Biochemist: The target is a UBP-type domain-containing protein, possibly just one domain of it: MRRARRREHNPAPRTCEHLDAEVPEPQPLTPGQCQECEEDGENNWAHLRMCMACGHVGCCDSSPHQHATKHFQQTGHPVMRSAEPGESWRWCYIDHRVG

The starting binder is a 126-residue nanobody: EVQLVESGGGLVQPGGSLRLSCAASGRTFSRYSLAWYRQAPGKGRELVAGISSRGGPNYADSVKGRFTISRDNAKNTLYLQMNSLRPEDTAVYYCAAGDFDLDTIKGPDAYMFNYWGQGTLVTVSS

Here is the predicted structure of the unmutated complex.
């Protein structure tokens, strides 16, 4: 049974159905590289993010081109994770939650 | 809702010091991770320093050893002590608060912070 969701303001913790979904983790399409930066011959990203729906790897918003956010804007895929070594946190672009 | 107001910016000579303050109103911000960002003209916003709810500081390499971030939860105030200022430190400085753990997230994106101040200008001019 899925947990009932609440969308009112209160101090209780909120859940995010996108972060709670049990989906297979995709393989990164361009391990260790921002896909669009590589296509443009650039490698000056700050940090990498991976789309949890399709494995797209894009540069973070501190990078000159912000390709991870552009991927979300183009696809609507809700969840990315850090693609930096030793990091396992995820972000939901729709609900603005860390998981 | 938390409202953030920065103060303490101004004109200073290279090598000088400034102390920025960020006062919060509304809710206590003791459970938030806090950060200072800056934006130079024509540039993107960059993280300067962050401090977790438990008080663990972190710094951009460009300011390490010169800037000190601190928080006073009793006063709902975030501080940035800036020493040995350089012309490249010239920027609008923003404080930000976010509901996540800076002890586990290194290099957060600016959109992850829920609350932002209006900014205070620091000009370092020789």
């Amino acid at each position: 049974m899925r947990r009932a969701r609440r969308r009112e303001h209160n101090p209780a913790p909120r859940t995010c159905e996108h972060l709670d979904a049990e989906v297979p983790e995709p393989q990164p399409l361009t391990p260790g590289q921002c896909q669009e930066c590589e296509e443009d011959g650039e490698n000056n990203w700050a940090h990498l993010r991976m789309c949890m729906a399709c494995g797209h790897v894009g540069c973070c918003d501190s990078s000159p081109h912000q390709h991870a956010t552009k991927h979300f804007q183009q696809t609507g895929h809700p969840v990315m994770r850090s693609a930096e070594p030793g990091e396992s946190w995820r972000w939901c672009y729709i609900d603005h939650r860390v998981g | 809702e938390v409202q953030l107001v920065e103060s303490g910016g101004g004109l200073v000579q290279p090598g000088g010091s400034l102390r920025l303050s960020c006062a919060a109103s509304g809710r206590t911000f003791s459970r938030y991770s806090l950060a200072w960002y800056r934006q130079a003209p024509g540039k993107g916003r960059e993280l300067v320093a962050g401090i977790s709810s438990r008080g663990g500081p972190n710094y951009a390499d460009s300011v390490k050893g010169r800037f000190t971030i601190s928080r006073d939860n009793a006063k709902n105030t975030l501080y940035l002590q800036m020493n040995s200022l350089r012309p490249e430190d010239t920027a609008v400085y923003y404080c930000a608060a976010g509901d996540f753990d800076l002890d586990t997230i290194k290099g957060p994106d600016a959109y992850m912070f829920n609350y932002w101040g209006q900014g205070t200008l620091v000009t370092v001019s020789s």

Where do they meet?

Structural biologist: Every structure and binding change here is computed, not measured. Numbering runs sequentially along each chain, without an antibody scheme. The nanobody's CDR3 loop covers a site made of loops and strands. Its Phe100, Ile105, Tyr111 and Met112 lie across the target's Trp89, Trp91, Tyr93 and Val98, and its Asp109 forms a salt bridge with target Arg49.

Biochemist: Binder Lys106 only grazes target Glu87. Is K106Y worth synthesizing if I want tighter binding?

Structural biologist: Probably not; predicted binding is about the same, so the starting design remains the parent sequence. Tyr106 rests against target His47, Glu84 and Glu87, with a backbone hydrogen bond to Glu87. The pose shifts: binder Leu102 replaces Ile105 on target Trp89 and Val98, and binder Gly107 loses its hydrogen bond to target Arg49. Gains and losses may cancel.

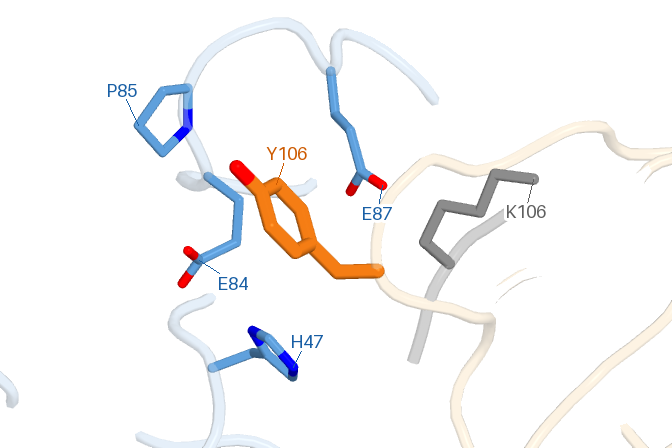
K106Y, with the old side chain in gray, the new in orange, and target His47, Glu84, Pro85 and Glu87 in blue. Dashes in these pictures mark polar contacts in a single prediction; the discussion ignores those that don't recur across predictions.

Biochemist: Pro57, in CDR2, has no stable target contact. Does P57T do anything to binding?

Structural biologist: Not really; it is predicted to be neutral and is not kept. Threonine makes no lasting contact either.

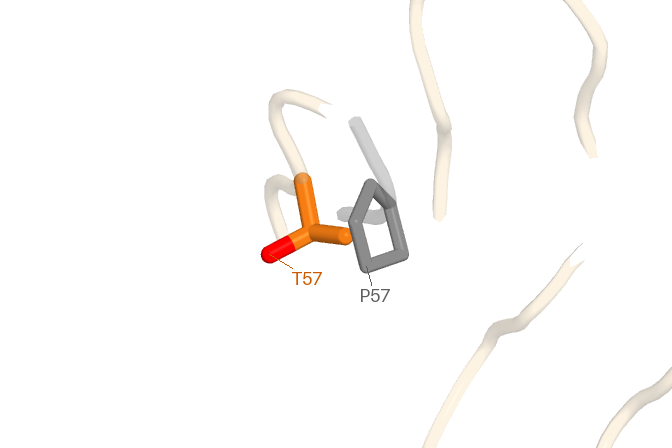
P57T, with no target residue near enough to draw.

Biochemist: Binder Leu102 and Asn114 lack stable contacts, and Lys106 grazes target Glu87. Claim: L102I/K106Y/N114Q binds better than the parent sequence. Agree or disagree?

Structural biologist: Agree; it is predicted to bind better and becomes the parent sequence. Tyr106 meets target His47, Glu84 and Glu87 again, Ile102 covers target Trp89 and Val98, and Gln114 brushes target His96. Binder Ile105 moves to target Gly86, and both its backbone and binder Thr104 hydrogen-bond to target Glu87. The loop seems better seated, though this mutant alone cannot apportion the credit.

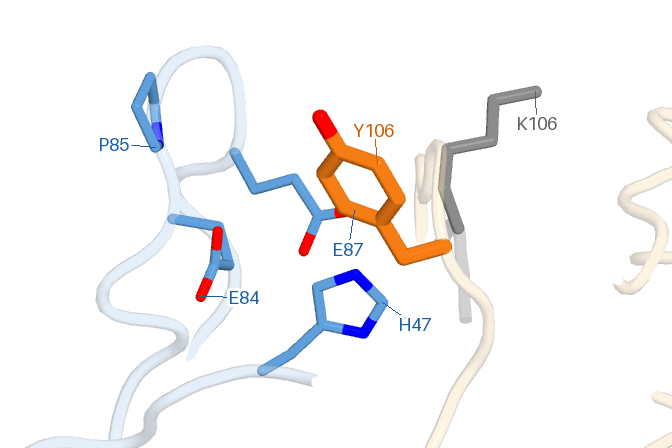
K106Y within the triple mutant, beside target His47, Glu84, Pro85 and Glu87.

Biochemist: Arg27, in CDR1, has no stable contact, and Gln114 brushes target His96. Is R27S/Q114H worth making?

Structural biologist: No, it is expected to bind worse. Ser27 stays unengaged and His114 still brushes His96, so the contacts offer no explanation.

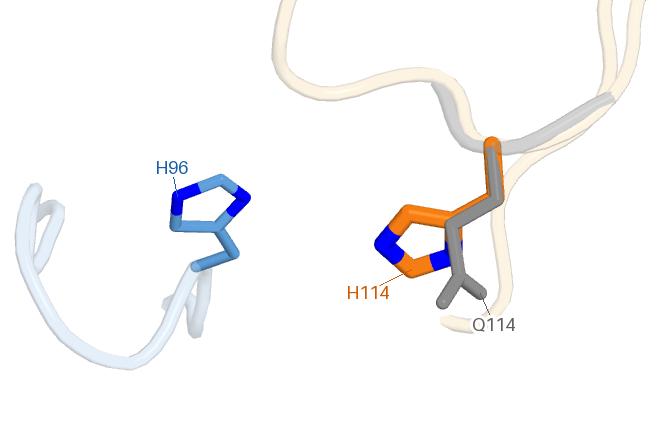
Q114H near target His96, with the old binder overlaid on the new pose.

Biochemist: Binder Ile102 sits on target Trp89 and Val98, while Asp103 skims Trp89. Does I102L/D103E affect binding?

Structural biologist: Yes, it greatly weakens predicted binding. Neither new residue holds a contact. Binder Ile105 slides back onto Trp89 and Val98, and both it and Thr104 lose their hydrogen bonds to target Glu87. Isoleucine's branching close to the backbone may suit this arrangement, but D103E could share the blame.

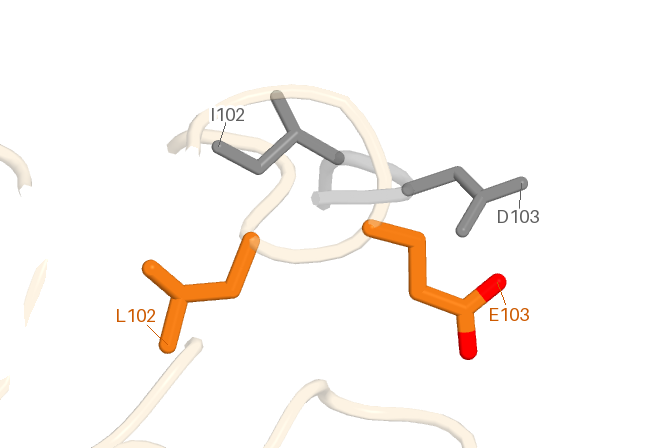
I102L/D103E, with the old binder overlaid on the new pose and no target residue near enough to draw.

Biochemist: Binder Tyr106 lies against target His47 and Glu84, with a backbone hydrogen bond to Glu87. Suppose I claim that Y106K binds better.

Structural biologist: I disagree; it is modelled as binding far worse. Lysine contacts only target Glu87, binder Ile102 yields its hydrophobic patch to Ile105, and Thr104 loses its hydrogen bond. Since tyrosine is neutral in the starting design, its value probably depends on its neighbours, perhaps Ile102.

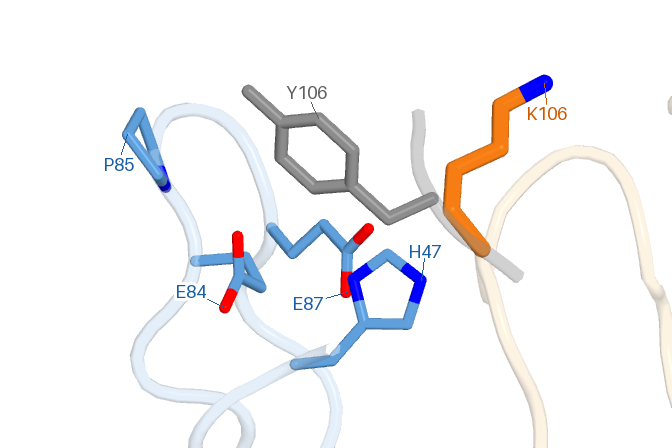
Y106K beside target His47, Glu84, Pro85 and Glu87.

Biochemist: Would Q114H alone, at that light contact with target His96, be worth synthesizing?

Structural biologist: No, predicted binding is worse. The pose shifts while the light contact persists, so the cause is unclear. This substitution could account for the R27S/Q114H result.

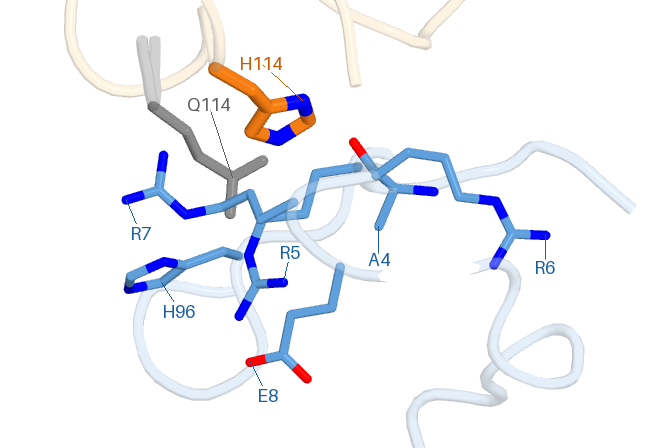
Q114H with target His96 and the stretch from Ala4 to Glu8.

Biochemist: Binder Asp103 just skims target Trp89. Does D103K do anything?

Structural biologist: Yes, it weakens computed binding. Lysine skims the same residue. The charge reversal may matter, but no contact change shows why.

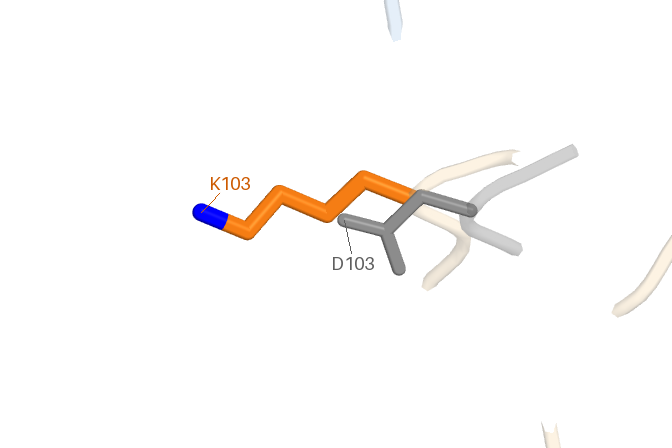
D103K, with no target residue close enough to show.

Biochemist: Binder Arg31 is near the like-charged target Arg14, and Tyr106 lies on target His47 and Glu84. Tyr111 touches target Thr69 and Tyr93, with a backbone hydrogen bond to Asp61. Claim: R31K/Y106F/Y111W is a better binder. Agree?

Structural biologist: Disagree; the prediction is worse, so the parent sequence stands. Lys31 has no stable contact, Phe106 preserves the tyrosine's contacts, and Trp111 keeps target Asp61 and Thr69 but loses Tyr93. The bulkier ring or a missing hydroxyl might be responsible; these effects aren't separated.

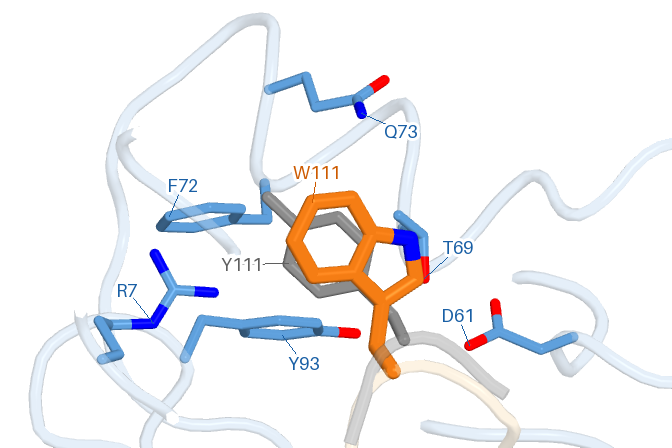
Y111W among target residues including Asp61, Thr69, Phe72 and Tyr93.

Biochemist: Binder Asp101 grazes target Val98. Asp109 pairs with target Arg49, touches Cys60 and Asp61, and hydrogen-bonds to Asp61's backbone despite their like charges. Is D101Y/D109E worth making?

Structural biologist: Yes, likely worth it: predicted binding improves, making this the parent sequence. Tyr101 still only grazes Val98. Glu109 retains the salt bridge, hydrogen bond and nearby like charge, but not the packing. Its extra reach may improve the geometry, though either substitution could contribute.

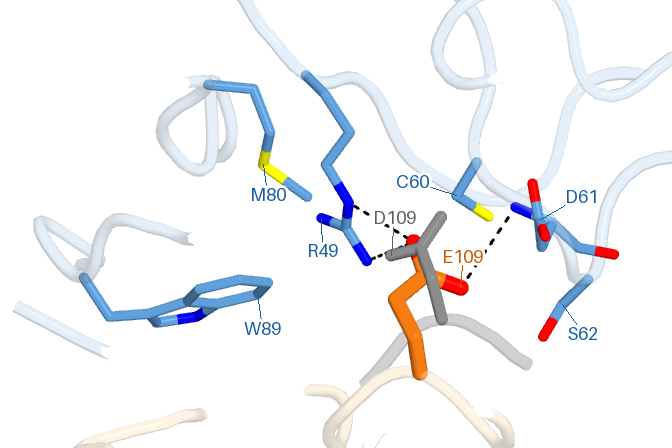
D109E with target Arg49, Cys60, Asp61, Ser62, Met80 and Trp89.

Biochemist: Binder Phe113 makes no lasting target contact. Does F113Y change anything?

Structural biologist: Yes, it strengthens predicted binding and joins the parent sequence. Tyr113 makes no lasting contact either, so an indirect effect on loop shape is only a guess.

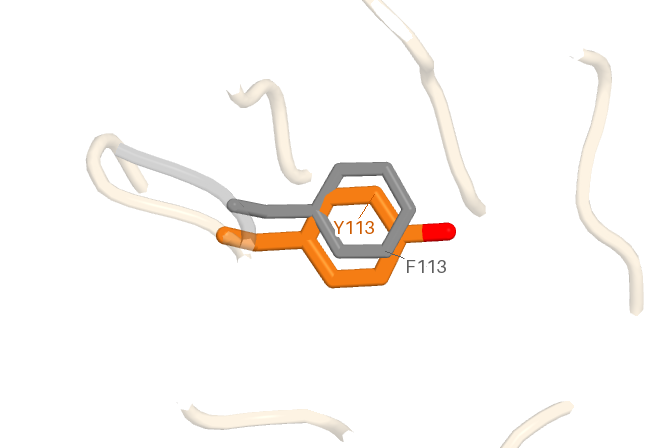
F113Y, with no target residue within drawing range.

Biochemist: Binder Ile102 covers target Trp89 and Val98, Thr104 hydrogen-bonds to target Glu87, and Tyr111 now touches target Asp61 and Trp91. Claim: I102D/T104I/Y111F beats the parent sequence. Agree or disagree?

Structural biologist: Disagree; computed binding is far worse. Asp102 lets go of the patch, and Ile104 trades the hydrogen bond for contact with Trp89. Phe111 keeps its partners and adds target Tyr93. A carboxylate probably suits that hydrophobic patch poorly, and isoleucine lacks threonine's hydroxyl, but neither cause is isolated.

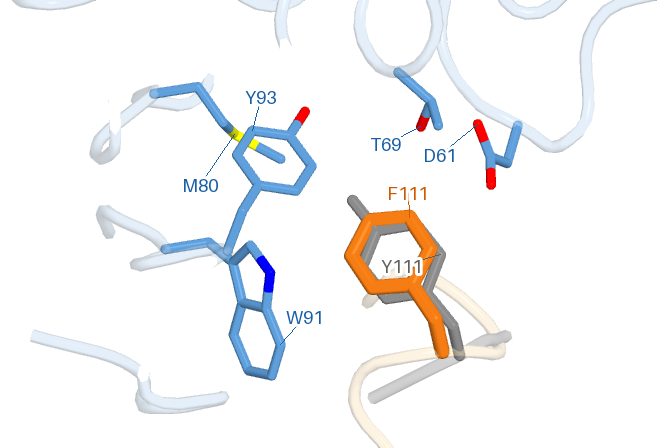
Y111F with target Asp61, Thr69, Met80, Trp91 and Tyr93.

Biochemist: Binder Pro57 still has no stable contact. Is P57T worth synthesizing in this background?

Structural biologist: Probably not; predicted binding looks unchanged, and it is left out. Thr57 stays unengaged, although binder Ile105 gains packing against target Glu87.

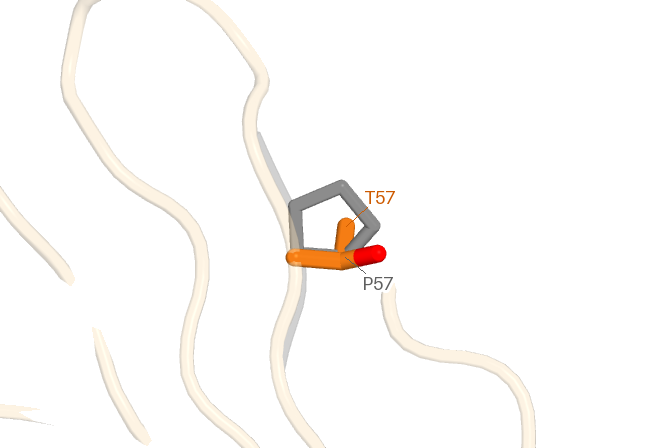
P57T in this background, with no target residue near enough to show.

Biochemist: Binder Arg31 and Gly56 have no stable contacts here, while Thr104 bonds to target Glu87. Does R31T/G56R/T104I alter binding?

Structural biologist: Yes, it sharply weakens modelled binding. Thr31 and Arg56 find no partner, and Ile104 again swaps the hydrogen bond for target Trp89. Both mutants containing T104I fare badly, which suggests that the hydroxyl matters, though both carry other substitutions.

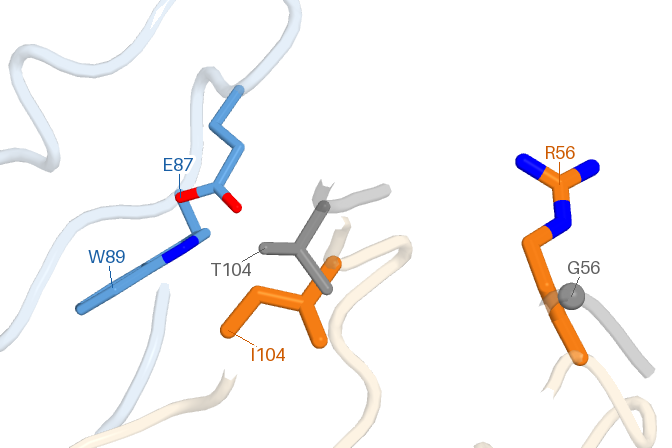
T104I and G56R, shown with target Glu87 and Trp89.

Biochemist: Binder Phe100 rests on target Val98, Tyr101 grazes it, and Tyr106 engages target His47, Glu84 and Glu87. Would you agree that F100W/Y101M/Y106I binds better?

Structural biologist: No, it is predicted to bind far worse. The complex cannot be placed reliably, so there are no new contacts to interpret. Losing the ring at 106 would fit the Y106K result, but all three substitutions are suspects.

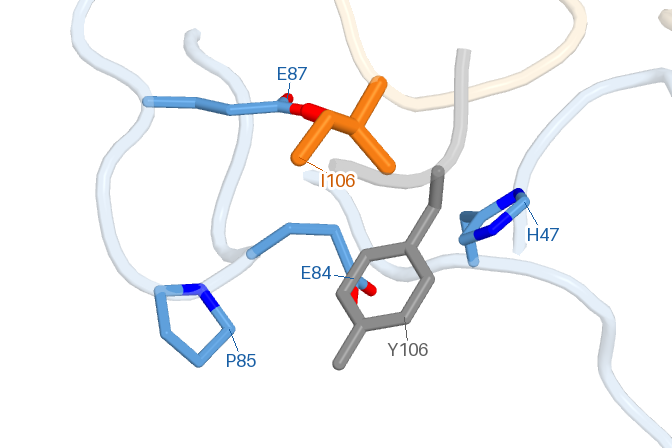
Y106I with target His47, Glu84, Pro85 and Glu87.

Biochemist: Binder Glu109 pairs with target Arg49, now touches Cys60, and hydrogen-bonds to the backbone of the like-charged Asp61. Is E109D worth making?

Structural biologist: No, it is expected to bind worse. Aspartate keeps the salt bridge and leans on Asp61, but loses the hydrogen bond and Cys60 contact. Glutamate's length probably helps here, although aspartate makes both contacts in an earlier parent sequence, so reach alone is not the explanation.

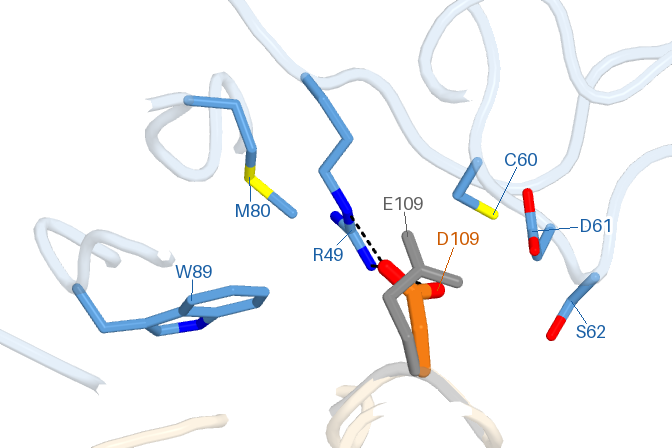
E109D with target Arg49, Cys60, Asp61, Ser62, Met80 and Trp89.

Biochemist: Which design comes out best overall?

Structural biologist: The one carrying D101Y/L102I/K106Y/D109E/F113Y/N114Q, which has a confidently modelled interface and far better predicted binding than the start: EVQLVESGGGLVQPGGSLRLSCAASGRTFSRYSLAWYRQAPGKGRELVAGISSRGGPNYADSVKGRFTISRDNAKNTLYLQMNSLRPEDTAVYYCAAGDFYIDTIYGPEAYMYQYWGQGTLVTVSS

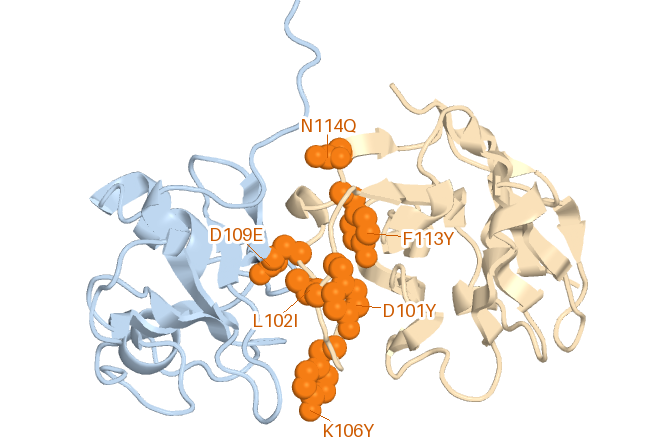
The final complex, with the target pale blue, the binder pale orange, and side chains that differ from the start as orange spheres.

Biochemist: So what does this target want from a binder?

Structural biologist: The predictions favor a CDR3 that combines hydrophobic packing with well-placed polar groups. Binder Phe100, Ile102, Tyr111 and Met112 cover the target's Trp89, Trp91 and Val98. Alongside Ile102, they favor tyrosine at 106 against target His47 and Glu84, with Thr104 and backbone hydrogen bonds at 105 and 106 holding target Glu87. At 109, glutamate is preferred to aspartate opposite target Arg49. Binder Tyr113 and Gln114 are favored over phenylalanine and histidine respectively, for reasons the contacts don't reveal.

They disfavor lysine at 103 and, in the rearranged loop, at 106. Less certainly, because those substitutions come in combinations, they also disfavor leucine or aspartate at 102 and isoleucine in place of the hydrogen-bonding threonine at 104.